# Fitting a helical minibinder to a Mon2/Sec7/BIG1-like domain

This site posed a problem of mixed chemistry: leucine, methionine and aromatic side chains lay along the target's helices, beside a loop bearing charged and polar groups. Covering nonpolar surface is generally favorable, but a polar group that loses its water needs a new partner.

The target was a Mon2/Sec7/BIG1-like dimerisation and cyclophilin-binding domain-containing protein from Pentapetalae, possibly a single domain of it, and the binder had 68 residues. All structures and effects were obtained by computation, not by experiment.

Target sequence: MAFMAALESDLRALSAEARRRYPAVKDGAEHAILKLRSLSSPSEIVHNEDILRIFLMACEVRTVKLSVIGLSCLQKLITHDAVAPSALKEILSTLKNHAEMTDETVQLKTLQTILIVFQSHLHPENEVIAYFMFDLPRSRINYTCLPGSSHGS

Starting binder: DELLRRAFEEVINPKTRRLGELLAANEAAGEGTPEARRLHRQIRRLWDDILDELQPIRERYEAALAAA

The two are predicted to dock like this:
């Protein structure tokens, strides 16, 4: 109920933010809104990867604003069990890439999202542990001093 | 495997409660405040501690894969 409305609101915010410079994200968000409205319940989202795909695409642009929206929506999907286990590897890859961004809000949302994945029933424990062991950056990747910190994120 | 499961139970699980508490406190402190920045550094250090404790388990796991 509130979950579906929050997702649609997020998709509208994504479309508006992407409208001028990221037409593929804008179009995908608008398509996802139509898809979301066709669903009878939140449980059907897990079978419709189009909704997950657009949030991952928004993150792949790597702007602060689109990443904040995308990560917030991923958190909602994961906490409501609306993500298929088959998507886990792509989600973890996205989180790894975002932990390397210089913006503090993105960094904190990324860590928060990682914790949410860790506490979810999305995956076997072994894949989460492997993600911790092999893919996540260490703090010597300085979130405030990464290469390119002068380019504005 | 059993090695990865023990890493979860012995290293990751005990520290995830603390990490969640720090993340919640950081959010409550408000973006850009000195308290939020201090909490961010504590979060970063806890994250590194987790990775450091997993390192020997990672090395054993990689050795087992190479031997197979």
């Amino acid at each position: 109920m509130a979950f579906m409305a929050a997702l649609e609101s997020d998709l509208r915010a994504l479309s508006a933010e992407a409208r001028r410079r990221y037409p593929a994200v804008k179009d995908g968000a608008e398509h996802a809104i139509l898809k979301l409205r066709s669903l009878s319940s939140p449980s059907e989202i897990v079978h419709n990867e189009d909704i997950l795909r657009i949030f991952l695409m928004a993150c792949e642009v790597r702007t602060v604003k689109l990443s904040v929206i995308g990560l917030s929506c991923l958190q909602k999907l994961i906490t409501h069990d609306a993500v298929a286990p088959s998507a886990l590897k792509e989600i973890l890859s996205t989180l790894k890439n975002h932990a390397e961004m210089t913006d503090e809000t993105v960094q904190l949302k990324t860590l928060q999202t990682i914790l949410i994945v860790f506490q979810s029933h999305l995956h076997p424990e072994n894949e989460v542990i492997a993600y911790f062991m092999f893919d996540l950056p260490r703090s010597r990747i300085n979130y405030t001093c990464l290469p390119g910190s002068s380019h504005g994120s | 495997d059993e090695l990865l499961r023990r890493a979860f139970e012995e290293v990751i699980n005990p520290k995830t409660r603390r990490l969640g508490e720090l993340l919640a406190a950081n959010e409550a402190a408000g973006e850009g405040t000195p308290e939020a920045r201090r909490l961010h550094r504590q979060i970063r250090r806890l994250w590194d501690d987790i990775l450091d404790e997993l390192q020997p388990i990672r090395e054993r796991y990689e050795a087992a894969l190479a031997a197979a």

Each trial was made from, and compared with, the best design so far, called the template. Substitutions were always in the binder.

## Trial 1: Ile12Phe

Ile12Phe ranked about the same as the template and was not kept. On the binder's first helix, both side chains lay against target Phe118 and Phe132, so the larger ring reached no new partner.

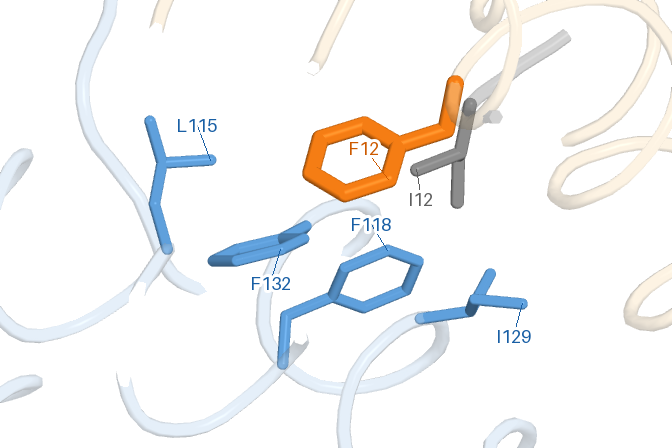
Ile12Phe near target Phe118 and Phe132, with the old side chain gray, the new one orange and target residues blue. In every panel, a dashed line is a polar contact in that particular model; the description keeps to bonds found in a majority of the models.

## Trial 2: Ile12Val

The predicted effect of Ile12Val was neutral, and the template stayed. Valine, one carbon smaller, still met target Phe118 but no longer reached Phe132, suggesting that the latter contact contributed little.

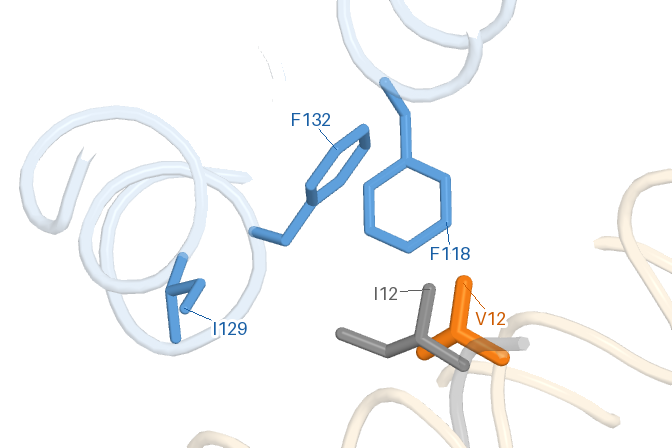
Ile12Val with target Phe118, Ile129 and Phe132.

## Trial 3: Asp1Ser/Ile12Tyr

Asp1Ser/Ile12Tyr ranked better and became the template. The binder's terminal Asp1 had only grazed target Asn126, and serine had no lasting partner. Tyr12 retained target Phe118 and exchanged Phe132 for Met133, while binder Leu4 and Phe8 gained target Glu127 and Asn126, respectively. Neither substitution could be credited alone.

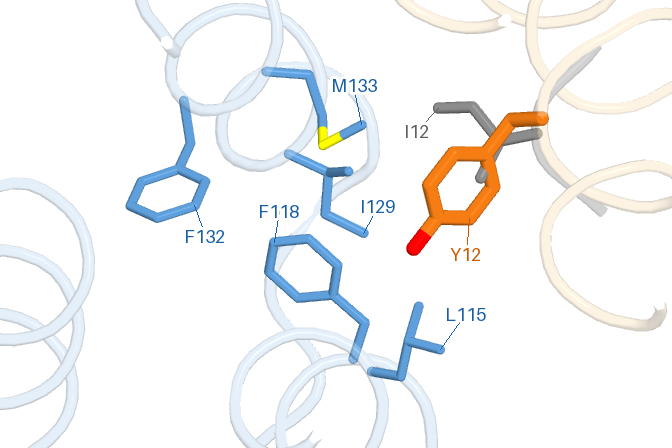
Ile12Tyr with target Phe118, Phe132 and Met133.

## Trial 4: Glu31Gln

Glu31Gln was computed to be neutral and was not carried forward. In this binder loop, acid and amide both hydrogen-bonded to target Thr105, so the negative charge appeared unnecessary.

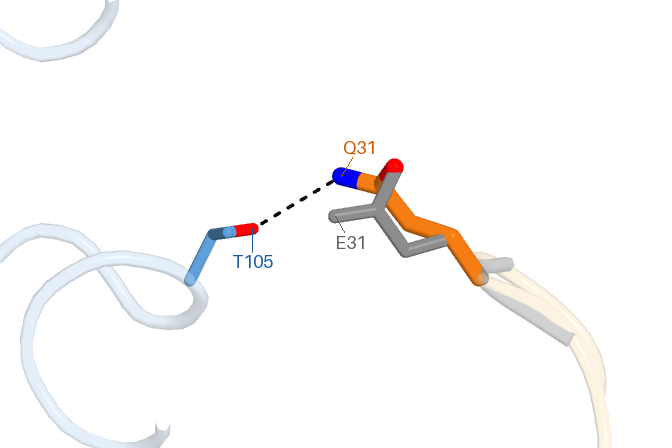
Glu31Gln beside target Thr105.

## Trial 5: Thr16Met/His40Phe

Thr16Met/His40Phe was predicted to bind better, and both substitutions entered the template. Thr16 had touched target Leu115, whereas the longer methionine also reached Phe118. On the binder's second helix, Phe40 kept histidine's contacts with target Glu104 and Leu108 and added Gln107. Both new side chains were less polar, plausibly suiting the target's leucines, although their contributions were not separated.

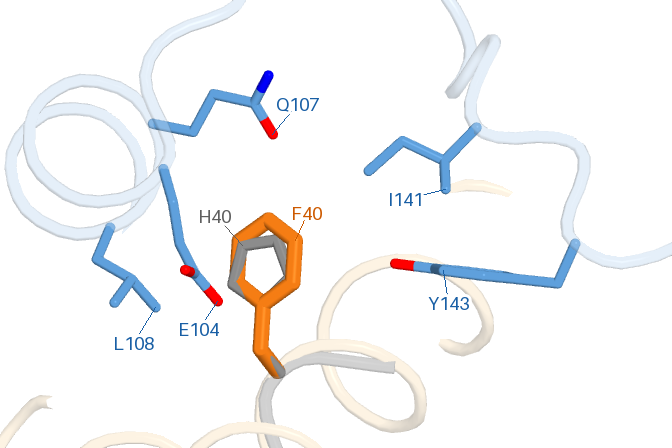
His40Phe with target Glu104, Gln107 and Leu108.

## Trial 6: Phe40Thr/Asp48Arg

Phe40Thr/Asp48Arg was computed to be unfavorable and was dropped. The short threonine lost target Gln107 and only brushed Glu104 and Leu108. Asp48 had hydrogen-bonded to the backbone of target Ser139, but arginine found no stable partner, and the binder shifted on the site. Either loss could have explained the result.

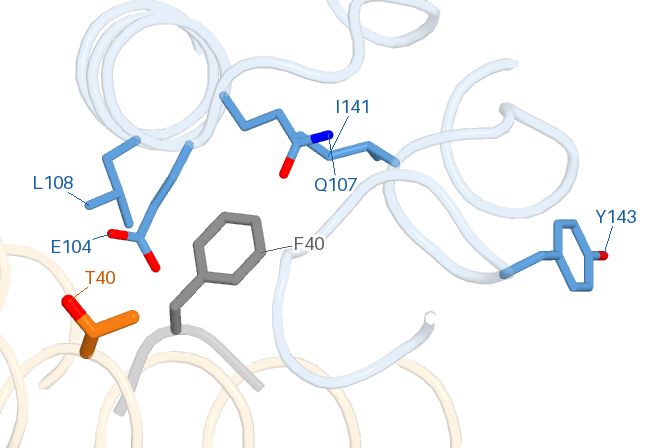
Phe40Thr with target Glu104, Gln107 and Leu108.

## Trial 7: Arg41Ala

Arg41Ala left the ranking essentially unchanged, and the template stood. Neither side chain made lasting contact with the target, which probably explained why removing a long, charged group mattered so little.

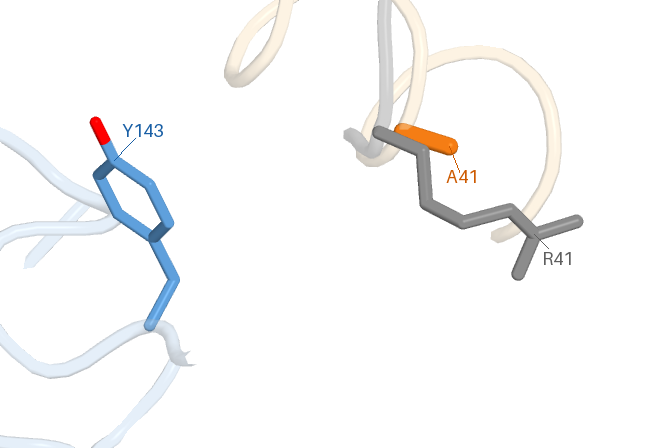
Arg41Ala with target Tyr143.

## Trial 8: Trp47Val

Trp47Val ranked level with the template and was not adopted. Tryptophan had spanned target Leu111, Ile114 and Leu136, while valine reached only Leu111. The contacts did not explain why so much packing could be given up.

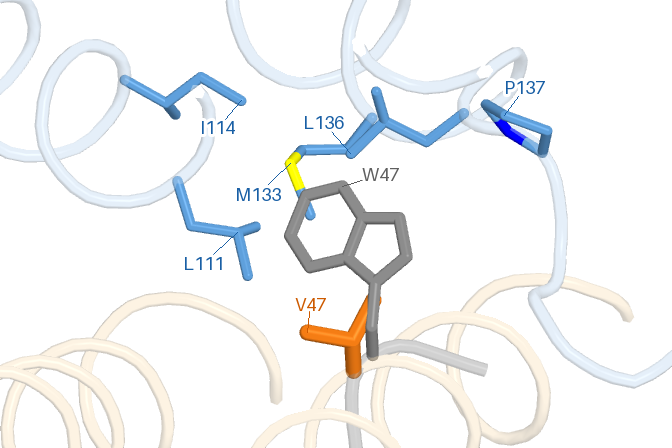
Trp47Val with target Leu111, Ile114 and Leu136.

## Trial 9: Leu23Phe/Leu51His

The predicted effect of Leu23Phe/Leu51His was strongly negative, so both leucines stayed. Phe23 added target Leu108 and Leu115 to leucine's partners, Leu111 and Gln112. His51 remained against target Arg138 but lost Leu136. Elsewhere, binder Asn26 parted from target Leu108, and binder Phe40 from target Gln107. The bulky phenyl ring may have disturbed its neighbors, or the polar histidine may have suited its surroundings poorly; the pair left this unresolved.

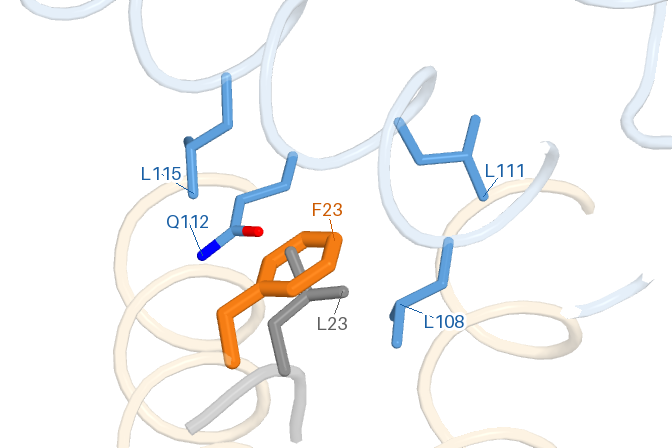
Leu23Phe with target Leu108, Leu111, Gln112 and Leu115.

## Trial 10: Leu23Tyr

Leu23Tyr ranked worse and was set aside. Tyrosine kept target Gln112, lost Leu111 and leaned on Leu108, hydrogen-bonding to its backbone. The binder moved, and its Met16, Asn26 and Phe40 each lost a contact. An aromatic ring seemed too bulky here, even with a new hydrogen bond.

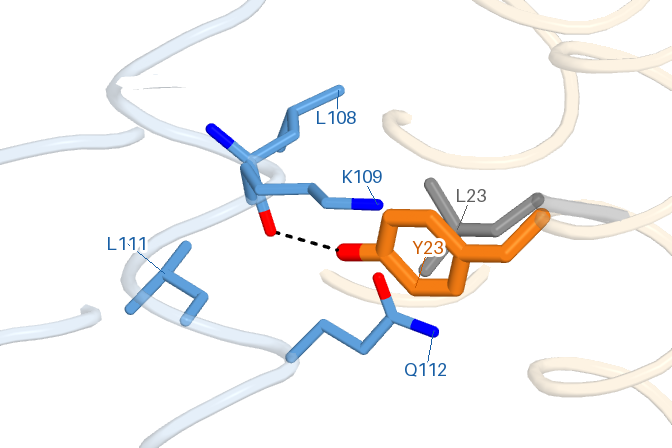
Leu23Tyr with target Leu108, Leu111 and Gln112, the old binder superimposed on the new pose.

## Trial 11: Leu54Met

Leu54Met was computed to be favorable and joined the template. Leucine had rested on target Met133, whereas methionine only skimmed Phe134. Binder Phe8, Tyr12 and Leu51 gained target Asn126, Ile129 and Met133, respectively, while other contacts disappeared. The flexible, unbranched side chain may have let the surfaces settle together, but its own contacts did not explain the gain.

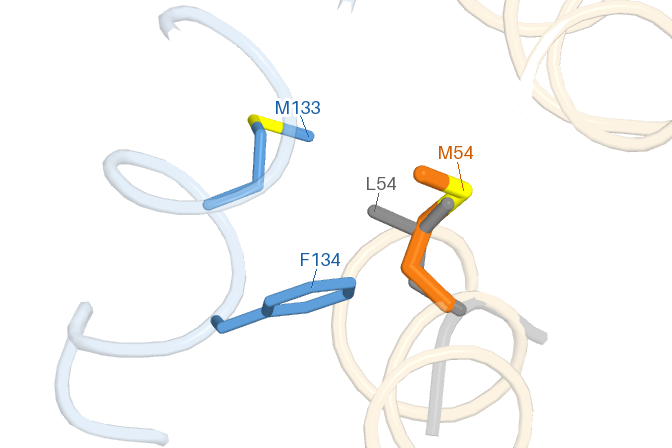
Leu54Met with target Met133 and Phe134.

## Trial 12: Gln55Glu

With Gln55Glu the design was predicted to bind worse, so glutamine remained. It had hydrogen-bonded to the backbone of target Phe134 and lain against Arg138; glutamate held neither. An amide can donate a hydrogen bond to a backbone carbonyl and a carboxylate cannot, a likely reason for the difference.

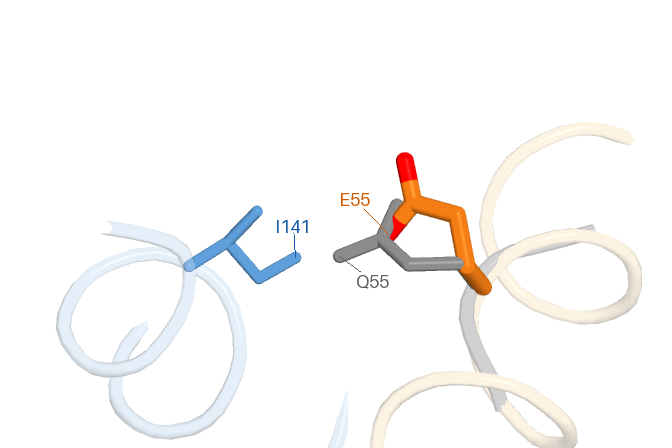
Gln55Glu with target Ile141, the old binder superimposed on the new pose.

## Trial 13: Glu62Tyr

Glu62Tyr had a negative predicted effect and was discarded. Glutamate had touched and hydrogen-bonded to target Tyr131. Tyrosine instead lay against target Phe134 and bonded to its backbone. The binder shifted, and its Asp48 lost the hydrogen bond to target Ser139, so the new contact may have come at the expense of others.

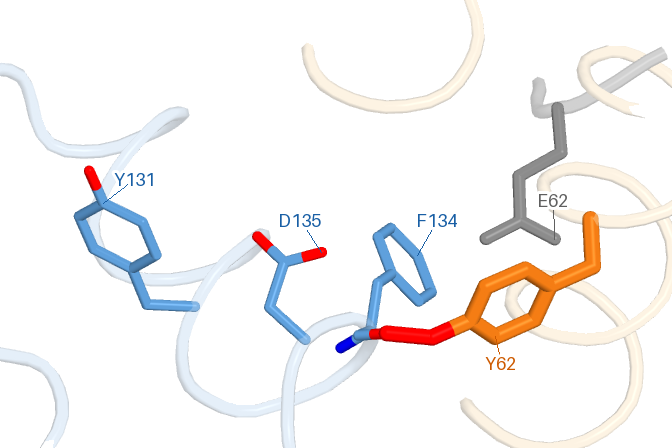
Glu62Tyr with target Tyr131, Phe134 and Asp135.

## Trial 14: Asp48Ala

Asp48Ala ranked worse, leaving the template unchanged. Aspartate's hydrogen bond to the backbone of target Ser139 vanished, and alanine supplied no replacement contact. Arginine had lost the same bond earlier, and this single substitution more directly suggested a need for an acceptor.

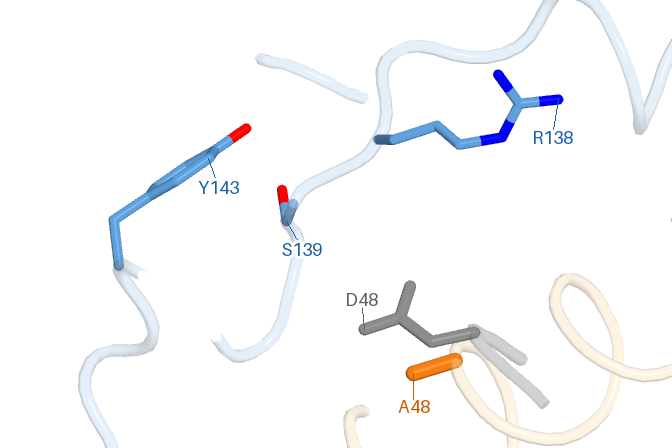
Asp48Ala with target Arg138, Ser139 and Tyr143.

## Trial 15: Arg58Glu

Arg58Glu was computed to be unfavorable and was not kept. Arginine had lain against target Phe134 and formed a salt bridge with Asp135. Glutamate touched target Met133 and Phe134 but lost the bridge. Replacing an attractive charge pair with like charges probably outweighed the extra packing.

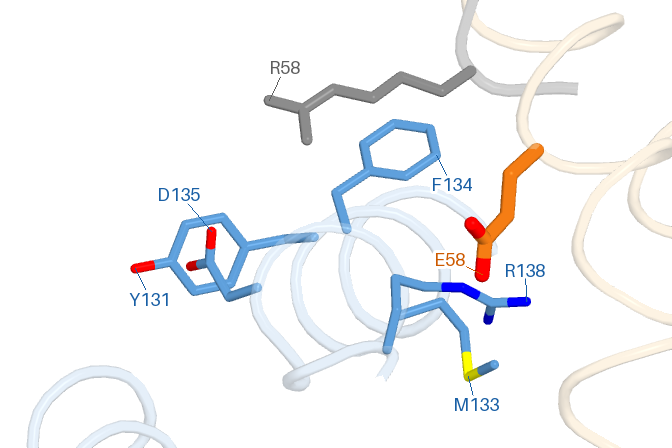
Arg58Glu with target Met133, Phe134 and Asp135.

## Trial 16: Tyr12Glu

The predicted effect of Tyr12Glu was negative, and the template held. Tyrosine had contacted target Phe118, Ile129 and Met133, while glutamate engaged none of them. A carboxylate is costly to dehydrate and was presumably ill suited to this nonpolar patch.

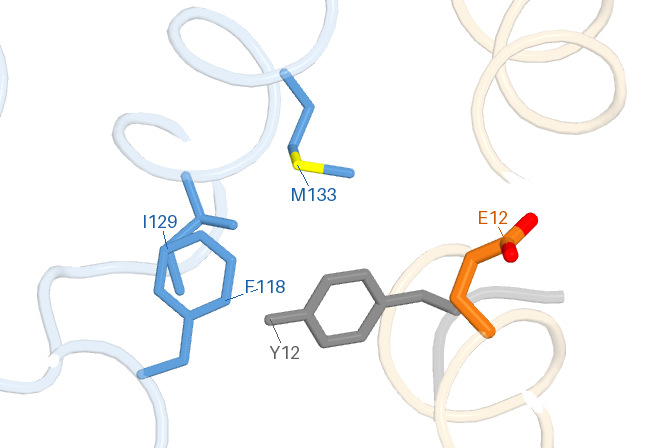
Tyr12Glu with target Phe118, Ile129 and Met133.

## Trial 17: Tyr12Ile

Tyr12Ile ranked far better and became the template, restoring the starting residue. Isoleucine gave up tyrosine's contacts with target Phe118, Ile129 and Met133 and made no persistent ones itself. However, binder Leu4 gained target Asn126, and binder Met54 gained target Met133. A smaller nonpolar residue may have left room for them, though the contacts did not account for so large a gain.

Tyrosine had originally arrived together with Asp1Ser, before Met16 and Met54 were present. Either it had not caused that improvement, or its value depended on the surrounding sequence.

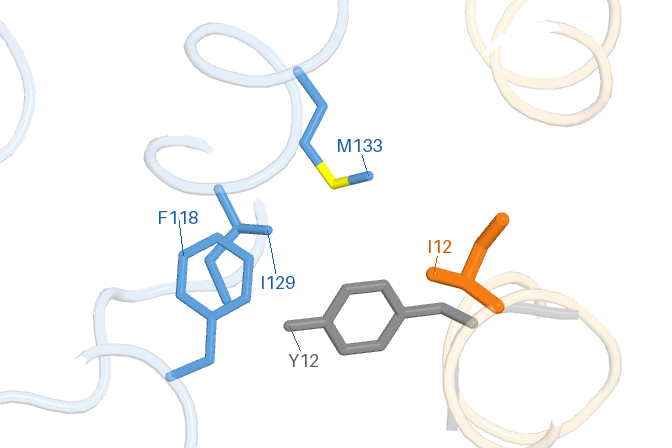
Tyr12Ile with target Phe118, Ile129 and Met133.

## Trial 18: Asp52Ala

Asp52Ala was predicted to bind worse, so aspartate stayed. Its salt bridge with target Arg138 was lost, alanine found no partner, and the binder changed position. The charge pair probably helped to locate the second helix against the target loop.

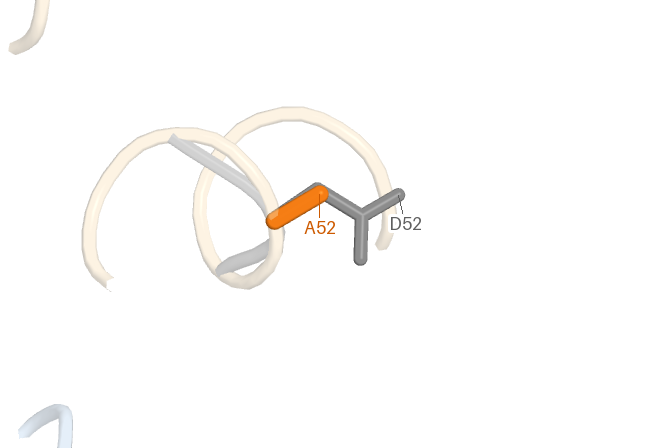
Asp52Ala, the old binder superimposed on the new pose, with no target residue near enough to draw.

## Trial 19: Asp48Glu

Asp48Glu made no appreciable difference to the ranking and was not adopted. Glutamate preserved the hydrogen bond to the backbone of target Ser139 and traded a bond to Tyr143 for another to Ser139. Unlike alanine or arginine, either acid could apparently supply the acceptor.

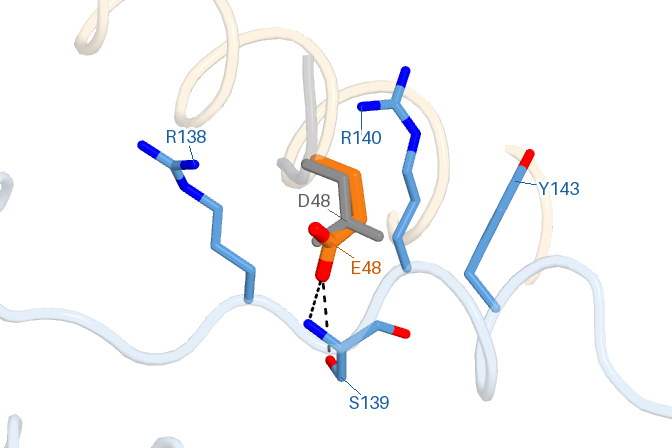
Asp48Glu with target Arg138, Ser139 and Tyr143.

## The resulting design

The best design came from trial 17 and carried Asp1Ser/Thr16Met/His40Phe/Leu54Met. It ranked far better than the start, and its interface was predicted with confidence.

Final binder: SELLRRAFEEVINPKMRRLGELLAANEAAGEGTPEARRLFRQIRRLWDDILDEMQPIRERYEAALAAA

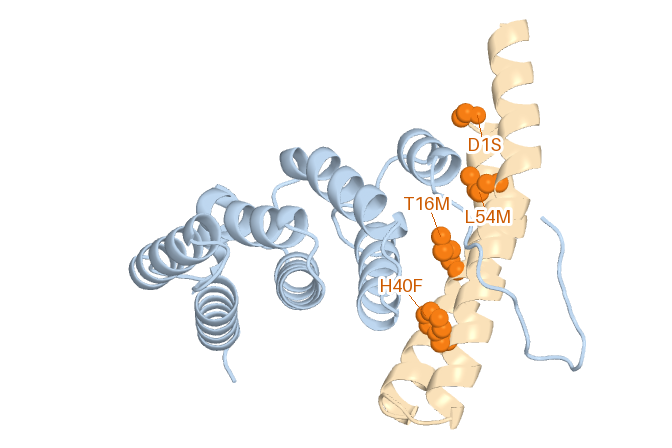
The final complex, with the target pale blue, the binder pale orange and side chains that differ from the start as orange spheres.

## What the predictions favored

The predictions favored nonpolar side chains against the target's helices. On the binder's first helix, Leu4 and Phe8 covered the area around target Asn126 and Ala130, while Met16, Leu19 and Leu23 gathered around target Leu115. On the second, Phe40 met target Leu108, Leu51 met Leu136, and Met54 met Met133 and Phe134. Binder Trp47 packed broadly, although valine was tolerated, and position 12 ultimately favored isoleucine over tyrosine.

They also favored matched polar partners on the binder: an acid at 48 for target Ser139, aspartate at 52 for Arg138, glutamine at 55 for the Phe134 backbone, arginine at 58 for Asp135, and glutamate over tyrosine at 62. They argued against removing or reversing those groups, placing an acid at 12, or putting an aromatic ring at 23. Threonine at 40 and histidine at 51 were also suspect, though each was tried only in a pair.